# Designing a minibinder against Caproicibacter ferredoxin

The surface our binder covers on Caproicibacter ferredoxin is a largely nonpolar patch, formed by a glycine- and cysteine-containing loop and its neighbouring helix, with acidic residues along one edge. Every structure and binding effect you will meet here is computed, and none is measured.

The target sequence: MTALLDRKNCIGCGLCAYTCPEVFRMADDGYAKIIQERVPREAERTVLVARDECPVNVISVSKKENDS

The 83-residue starting binder: QNLIKEKGARLAEIEMPGMHSFFFTFNEPLSEKEIERAKREGERIAKEFMRRNPEKYPDENKYRIEVYMSKTKKRLIIIVRRR

A model of the two together, with the target as the first chain:
């Protein structure tokens, strides 16, 4: 499971970092950043919550389609 | 009337230099009318927060209050942000 963040359109509300601190942190400039694109197993639920709760829809989450 | 309290919303906060966010999480999605009330209530909460902390917010006019509702309509987001 992989997460992406569109920082250019982030409003800096901090919700994603609060909801899923394993994947998102607030940067010093007041906007969110991804600290790891590979979503750890313990964060798989919360990263989806962060995606769905984002008021400006800047979070994308994808699953790996091929398990090799 | 205090919709946020009546609905039993859970509060969380984060603070960074120049920004303070409040997140109120509701058990059920809010209706459009409830969202309007919740946003007005959130703005009041932010103004009271600044008034209670005059050392940090000596001039409320240097700050902007931003209010958002999450896409799911279950989380009210209130931001006190330096202009």
């Amino acid at each position: 499971m992989t997460a992406l963040l569109d920082r250019k359109n982030c409003i800096g509300c901090g919700l994603c970092a609060y909801t899923c601190p394993e994947v998102f942190r607030m940067a010093d400039d007041g906007y969110a950043k991804i600290i790891q694109e590979r979503v750890p197993r313990e964060a798989e639920r919360t990263v989806l919550v962060a995606r769905d709760e984002c008021p400006v829809n800047v979070i994308s989450v994808s699953k790996k389609e091929n398990d090799s | 009337q205090n919709l946020i309290k009546e609905k039993g919303a859970r509060l969380a906060e984060i603070e960074m230099p120049g920004m303070h966010s409040f997140f109120f999480t509701f058990n059920e999605p809010l209706s459009e009318k409830e969202i309007e009330r919740a946003k007005r209530e959130g703005e009041r909460i932010a103004k009271e927060f600044m008034r209670r902390n005059p050392e940090k917010y000596p001039d409320e006019n240097k700050y902007r209050i931003e209010v958002y509702m999450s896409k799911t309509k279950k989380r009210l987001i209130i931001i006190v942000r330096r202009r």

The binder lays its β-strands across the target's Ile11 to Leu15, Tyr18 and Pro55. One binder loop reaches over to the target's Asp52, Glu53 and Asn57. Mutations are always in the binder, and each variant is built on the best design so far, which we call the incumbent.

Variant 1. Let's talk about Thr72Ser, Lys74Phe and Arg75Glu. In the binder's loop, Thr72 hydrogen-bonds to target Glu53 and Lys74 has no lasting contact; on strand 4, Arg75 salt-bridges to that glutamate. Predicted binding hardly changes, so the incumbent stays. Ser72 and Phe74 hold no contact, Glu75 only grazes the target, and the pose shifts, perhaps letting new packing offset the lost bonds.

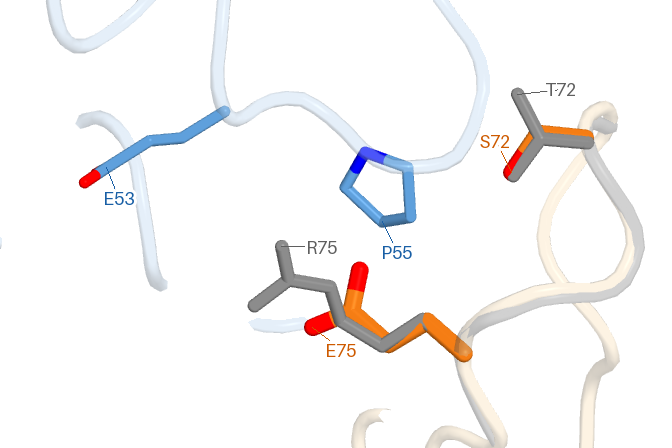
Arg75Glu and Thr72Ser near target Glu53 and Pro55, with the old binder overlaid on the new pose, old side chains gray, new ones orange and target residues blue. These views use one predicted model apiece and draw its polar contacts as dashes; the text follows the consensus of the predictions, so the two can differ.

Variant 2. Next come Ser21Gly and Met69Phe. Ser21, on strand 2, hydrogen-bonds to the backbone of target Cys13, while Met69, on strand 3, just brushes target Pro55. Against the incumbent, the pair is predicted to lose heavily. No reliable pose emerges. Glycine lacks serine's hydroxyl and may loosen the strand, though either mutation could be responsible.

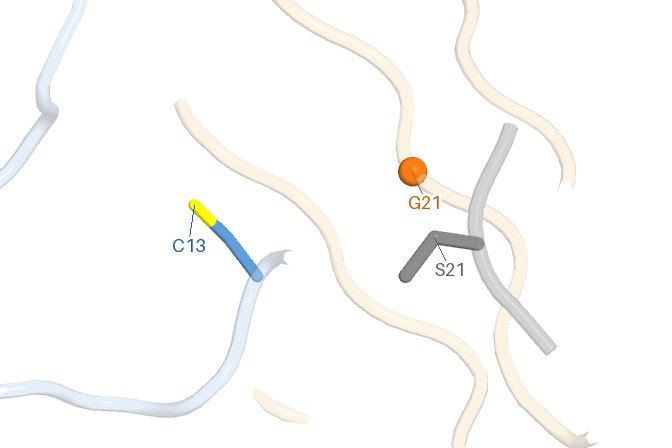
Ser21Gly beside target Cys13.

Variant 3. Ala12Val, Lys71Glu and Arg81Glu alter residues that meet, respectively, the target's Tyr18, its Asp52 and Asn57, and its Ile11 backbone. What happens to predicted binding is that it drops sharply. The binder cannot be placed with confidence, plausibly because two charge reversals suit this acidic target poorly.

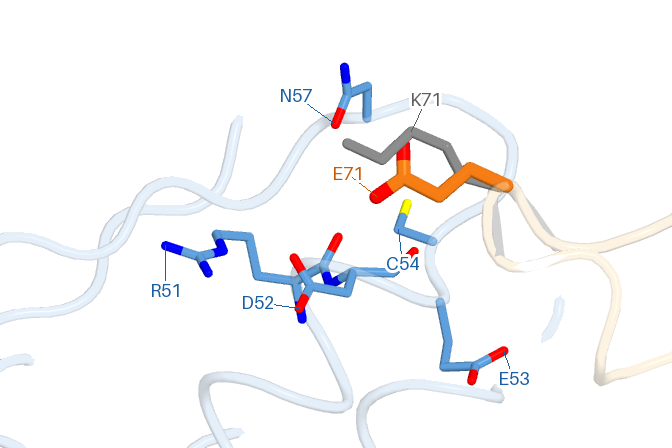
Lys71Glu, overlaid on the earlier pose, near target Asp52, Glu53 and Asn57.

Variant 4. Now take Phe23Leu and Ile77Leu. Phe23, on strand 2, covers target Cys13, Gly14, Leu15 and Tyr18; Ile77, on strand 4, touches target Leu15 and Pro55. For modelled binding, the pair is detrimental. The pose becomes uncertain, suggesting that shape matters here as well as hydrophobicity.

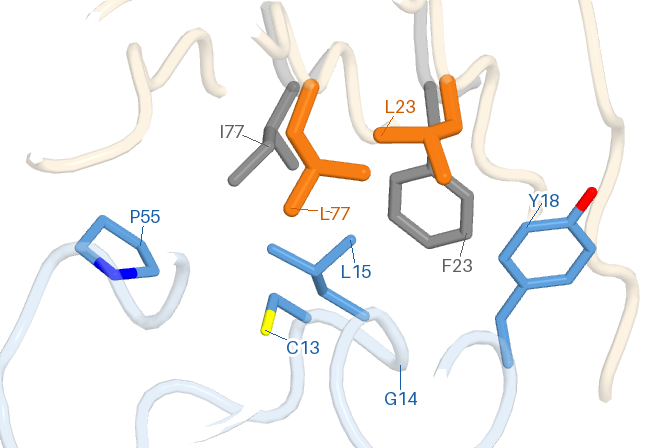
Phe23Leu and Ile77Leu with target Cys13, Leu15, Tyr18 and Pro55.

Variant 5. Arg75Ile and Ile79Phe both fall on strand 4, where Arg75 meets target Leu15 and Glu53, and Ile79 rests on target Cys13. Basically, they push predicted binding upward, and both carry forward. Ile75 keeps both neighbours without the salt bridge, Phe79 spreads across target Ile11 to Cys13, and binder Lys71 gains a backbone hydrogen bond with target Glu53. Better nonpolar packing may contribute.

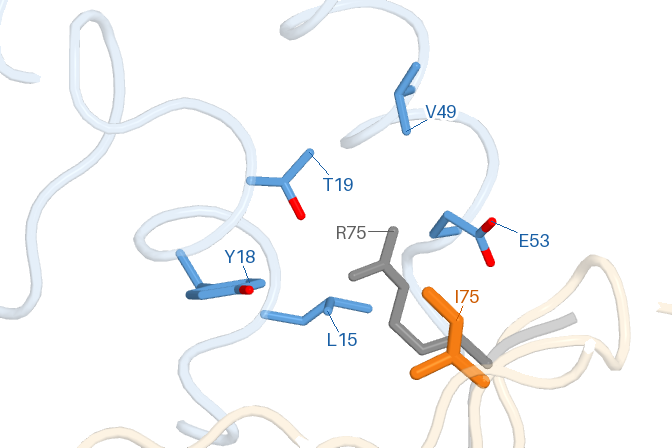
Arg75Ile among target Leu15, Tyr18 and Glu53.

Variant 6. Phe23Ile replaces the central ring, and Arg81Lys changes a strand 4 residue that now packs against and hydrogen-bonds to target Tyr31. Computed target engagement is reduced. Lys81 bonds to target Tyr31 and the Ile11 backbone, but Ile23 reaches only target Leu15, so lost coverage is a likely cause.

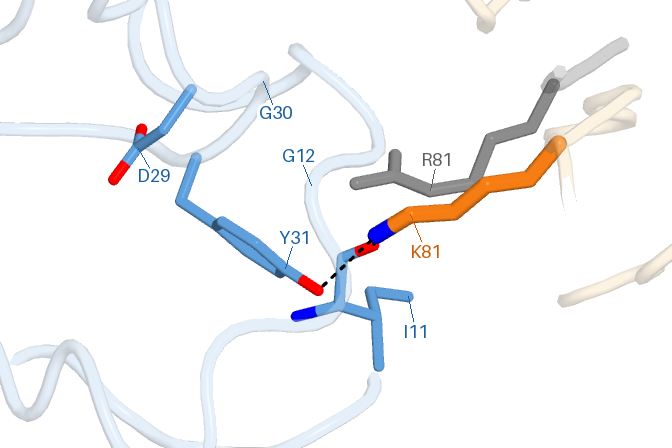
Arg81Lys near target Ile11 and Tyr31.

Variant 7. Let's turn to Phe23Tyr, over the target's nonpolar patch, and Ser70Ile, at a loop serine that hydrogen-bonds to target Glu53. Together they hurt predicted binding badly. Without a dependable pose, we can only suspect a buried tyrosine hydroxyl or a crowded loop.

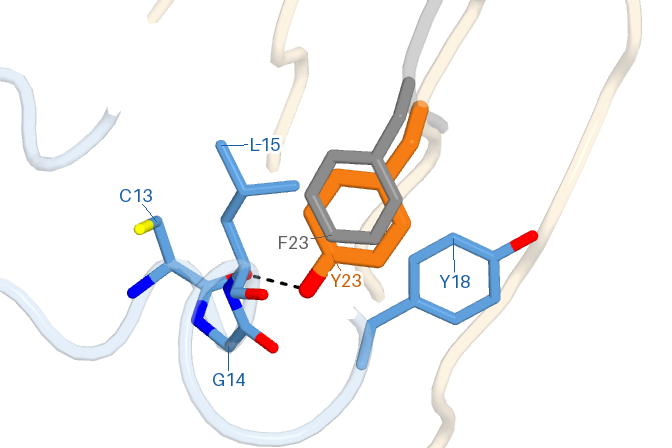
Phe23Tyr with target Cys13, Gly14, Leu15 and Tyr18.

Variant 8. Here we have Ile75Phe and Arg81Lys. Ile75 lies against target Leu15 and Glu53, and Arg81 against target Tyr31. Compared with the incumbent, this variant is expected to lose on binding. Both new residues keep those partners, while contacts with target Asp52 and Gly12 disappear elsewhere. The contacts offer no clear explanation.

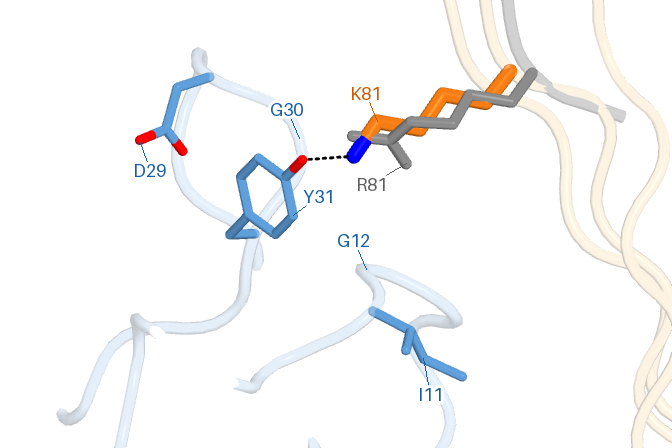
Arg81Lys with target Gly12, Gly30 and Tyr31.

Variant 9. Ala12Leu enlarges a strand 1 contact with target Tyr18, and Phe79Ile removes the ring over target Ile11 to Cys13. Predicted binding goes down. Leu12 still meets Tyr18, but Ile79 misses target Gly12, binder Phe23 leaves Tyr18, and the loop loses hydrogen bonds to target Glu53. The larger leucine may nudge the sheet out of place.

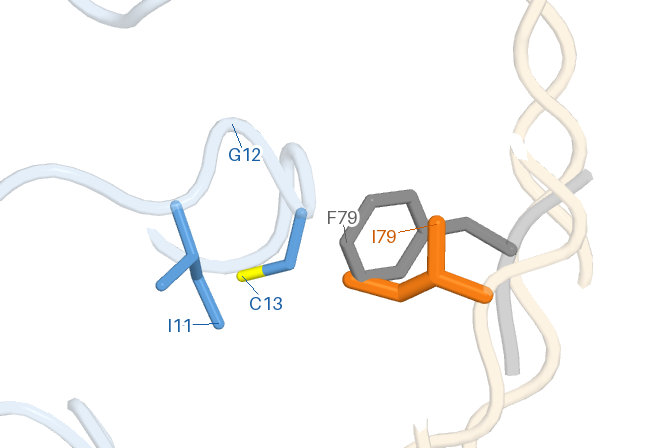
Phe79Ile beside target Ile11, Gly12 and Cys13.

Variant 10. Consider Met16Gln and Ser70Leu. Met16, on strand 1, touches target Met26, and Ser70 bonds to target Glu53. For predicted binding, the combination is severely detrimental, and no trustworthy pose remains. Polarity at a greasy contact could be the trouble, as could bulk at position 70.

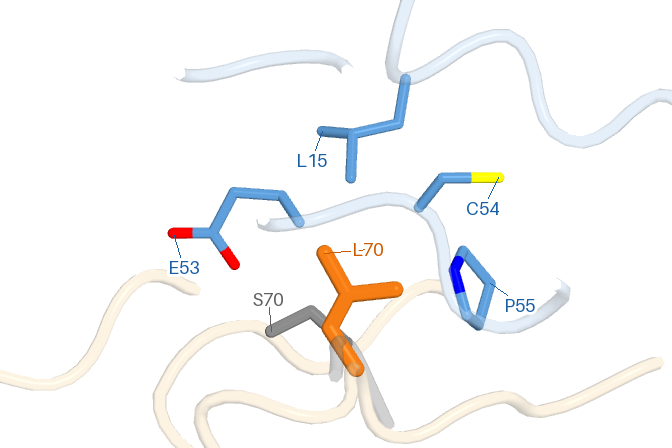
Ser70Leu, overlaid on the earlier pose, near target Leu15, Glu53 and Pro55.

Variant 11. Phe23Leu, Ile75Thr and Phe79Ile shrink side chains that together cover target Ile11 to Leu15, Tyr18 and Glu53. They push modelled binding downward. On the target, Leu23 keeps only Leu15 and Tyr18, Thr75 only Leu15, and Ile79 only Cys13. Thinning several contacts at once probably costs too much.

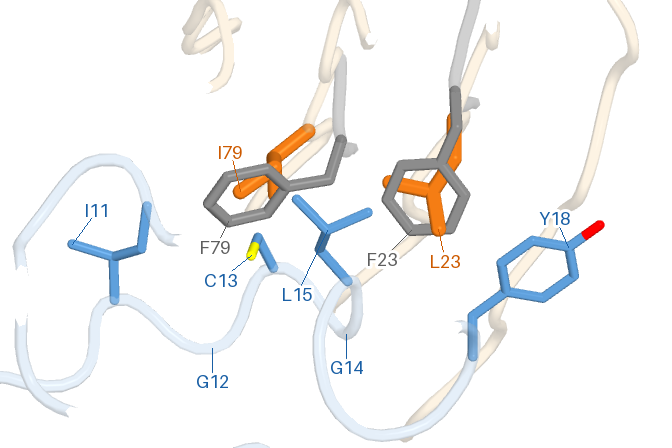
Phe23Leu and Phe79Ile with target Ile11 to Leu15 and Tyr18.

Variant 12. Phe23Tyr and Phe79Leu alter the rings flanking target Cys13, and Met69Phe alters a glancing contact with target Pro55. Predicted engagement is greatly reduced, with no convincing placement. Tyrosine at 23 is again a suspect, though it has never been tested alone.

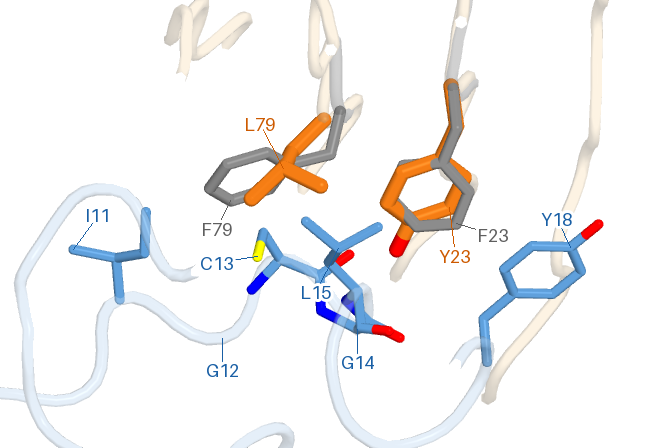
Phe23Tyr and Phe79Leu, overlaid on the earlier pose, with target Ile11 to Leu15 and Tyr18.

Variant 13. Let's look at Ala12Arg, Ile75Val and Phe79Trp, where the old residues meet the target's Tyr18, its Leu15 and Glu53, and its Ile11 to Cys13. The set hurts predicted binding. Arg12 and Val75 keep their partners, but Trp79 misses target Cys13, and binder Ser70 and Thr72 stop bonding to Glu53. The larger side chains may disturb how the binder sits.

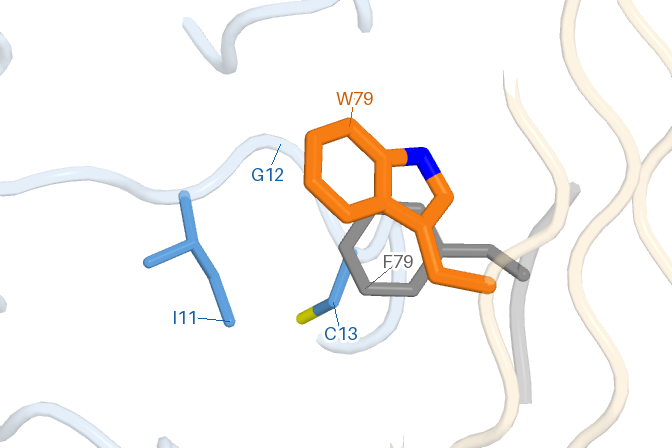
Phe79Trp beside target Ile11, Gly12 and Cys13.

Variant 14. Now come Lys71His, Lys74Asn and Phe79Val. Lys71 meets target Asp52, Glu53 and Asn57, Lys74 has no stable partner, and Phe79 spans target Ile11 to Cys13. This variant is predicted to win on binding, and it becomes the incumbent. His71 keeps the hydrogen bonds to Glu53 and Asn57, Asn74 stays free, and Val79 touches only Cys13. Binder Met19 picks up target Met26, yet Ser70 and Thr72 lose their bonds to Glu53, so the contacts don't readily explain the gain.

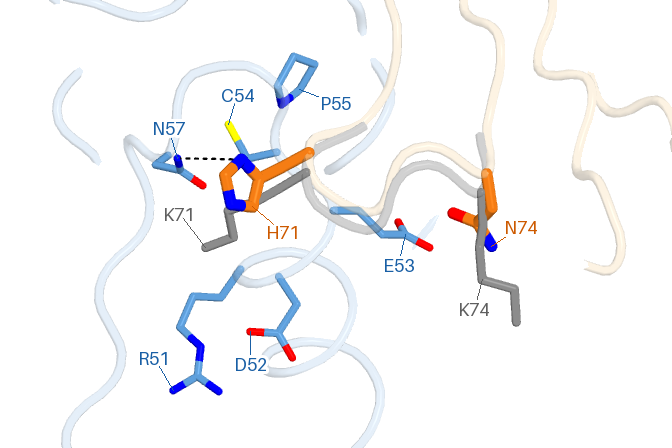
Lys71His and Lys74Asn with target Asp52, Glu53 and Asn57.

Variant 15. Ile14Leu and Met16Phe sit on strand 1, where Ile14 touches target Gly14 and Tyr18, and Met16 touches target Met26. What happens to predicted binding is that it goes up, and both are kept. Leu14 retains only Gly14, while Phe16 extends over target Met26, Ala27 and Asp28. The broader ring plausibly helps, although its effect isn't isolated.

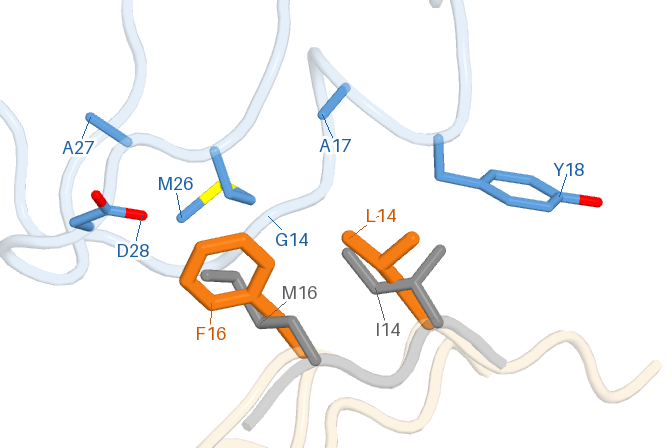
Met16Phe and Ile14Leu near target Gly14, Tyr18 and Met26 to Asp28.

Variant 16. Leu14Ala trims a residue resting on target Gly14, and Ala38Val changes one in helix 2 with no persistent target contact. For predicted binding, the pair is beneficial, and both carry forward. Ala14 skims target Tyr18, and Val38 stays off the interface. Binder Phe16 trades target Ala27 and Asp28 for Gly14 and Ala17, perhaps using the room that leucine vacates.

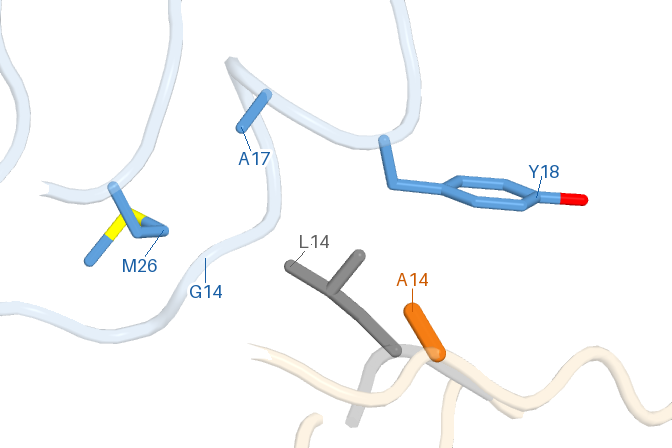
Leu14Ala with target Gly14, Ala17, Tyr18 and Met26.

That makes variant 16 our best design, predicted to bind far better than the start, and its modelled interface is a confident one. It carries Ile14Ala, Met16Phe, Ala38Val, Lys71His, Lys74Asn, Arg75Ile and Ile79Val.

The final sequence: QNLIKEKGARLAEAEFPGMHSFFFTFNEPLSEKEIERVKREGERIAKEFMRRNPEKYPDENKYRIEVYMSHTKNILIIVVRRR

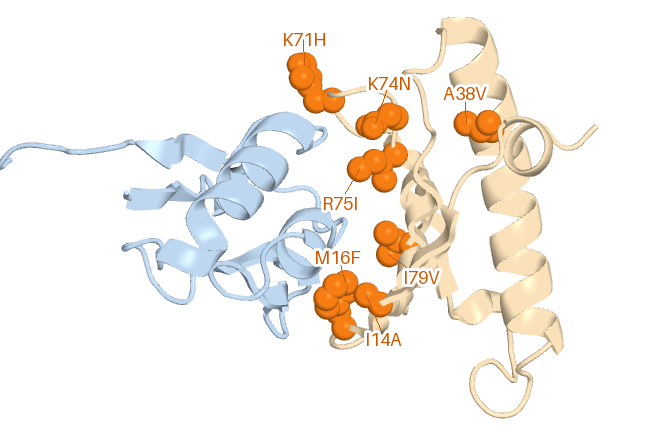
The final complex, with the target pale blue, the binder pale orange and side chains that differ from the start as orange spheres.

So what does this target want? The predictions favor a well-fitted nonpolar sheet. Binder Phe23 covers target Gly14, Leu15 and Tyr18, and Phe16 covers target Gly14, Ala17 and Met26, with small alanines nearby at binder positions 12 and 14. The branched Ile75, Ile77 and Val79 together cover target Cys13, Leu15 and Pro55. Position 75 needs no salt bridge, and position 79 follows no simple size rule, since phenylalanine and valine both appear in winners.

Around that core, the predictions favor polar anchors: Ser21 bonding to the backbone of target Cys13, Arg81 to the backbone of target Gly12 and Gly30, and His71 to target Glu53 and Asn57, with a compact Ser70 beside it. They disfavor replacing Phe23 or Arg81, bulk at 12 or 70, glycine at 21, and acidic residues at 71 and 81. Because every variant combines mutations, each of these preferences remains an inference.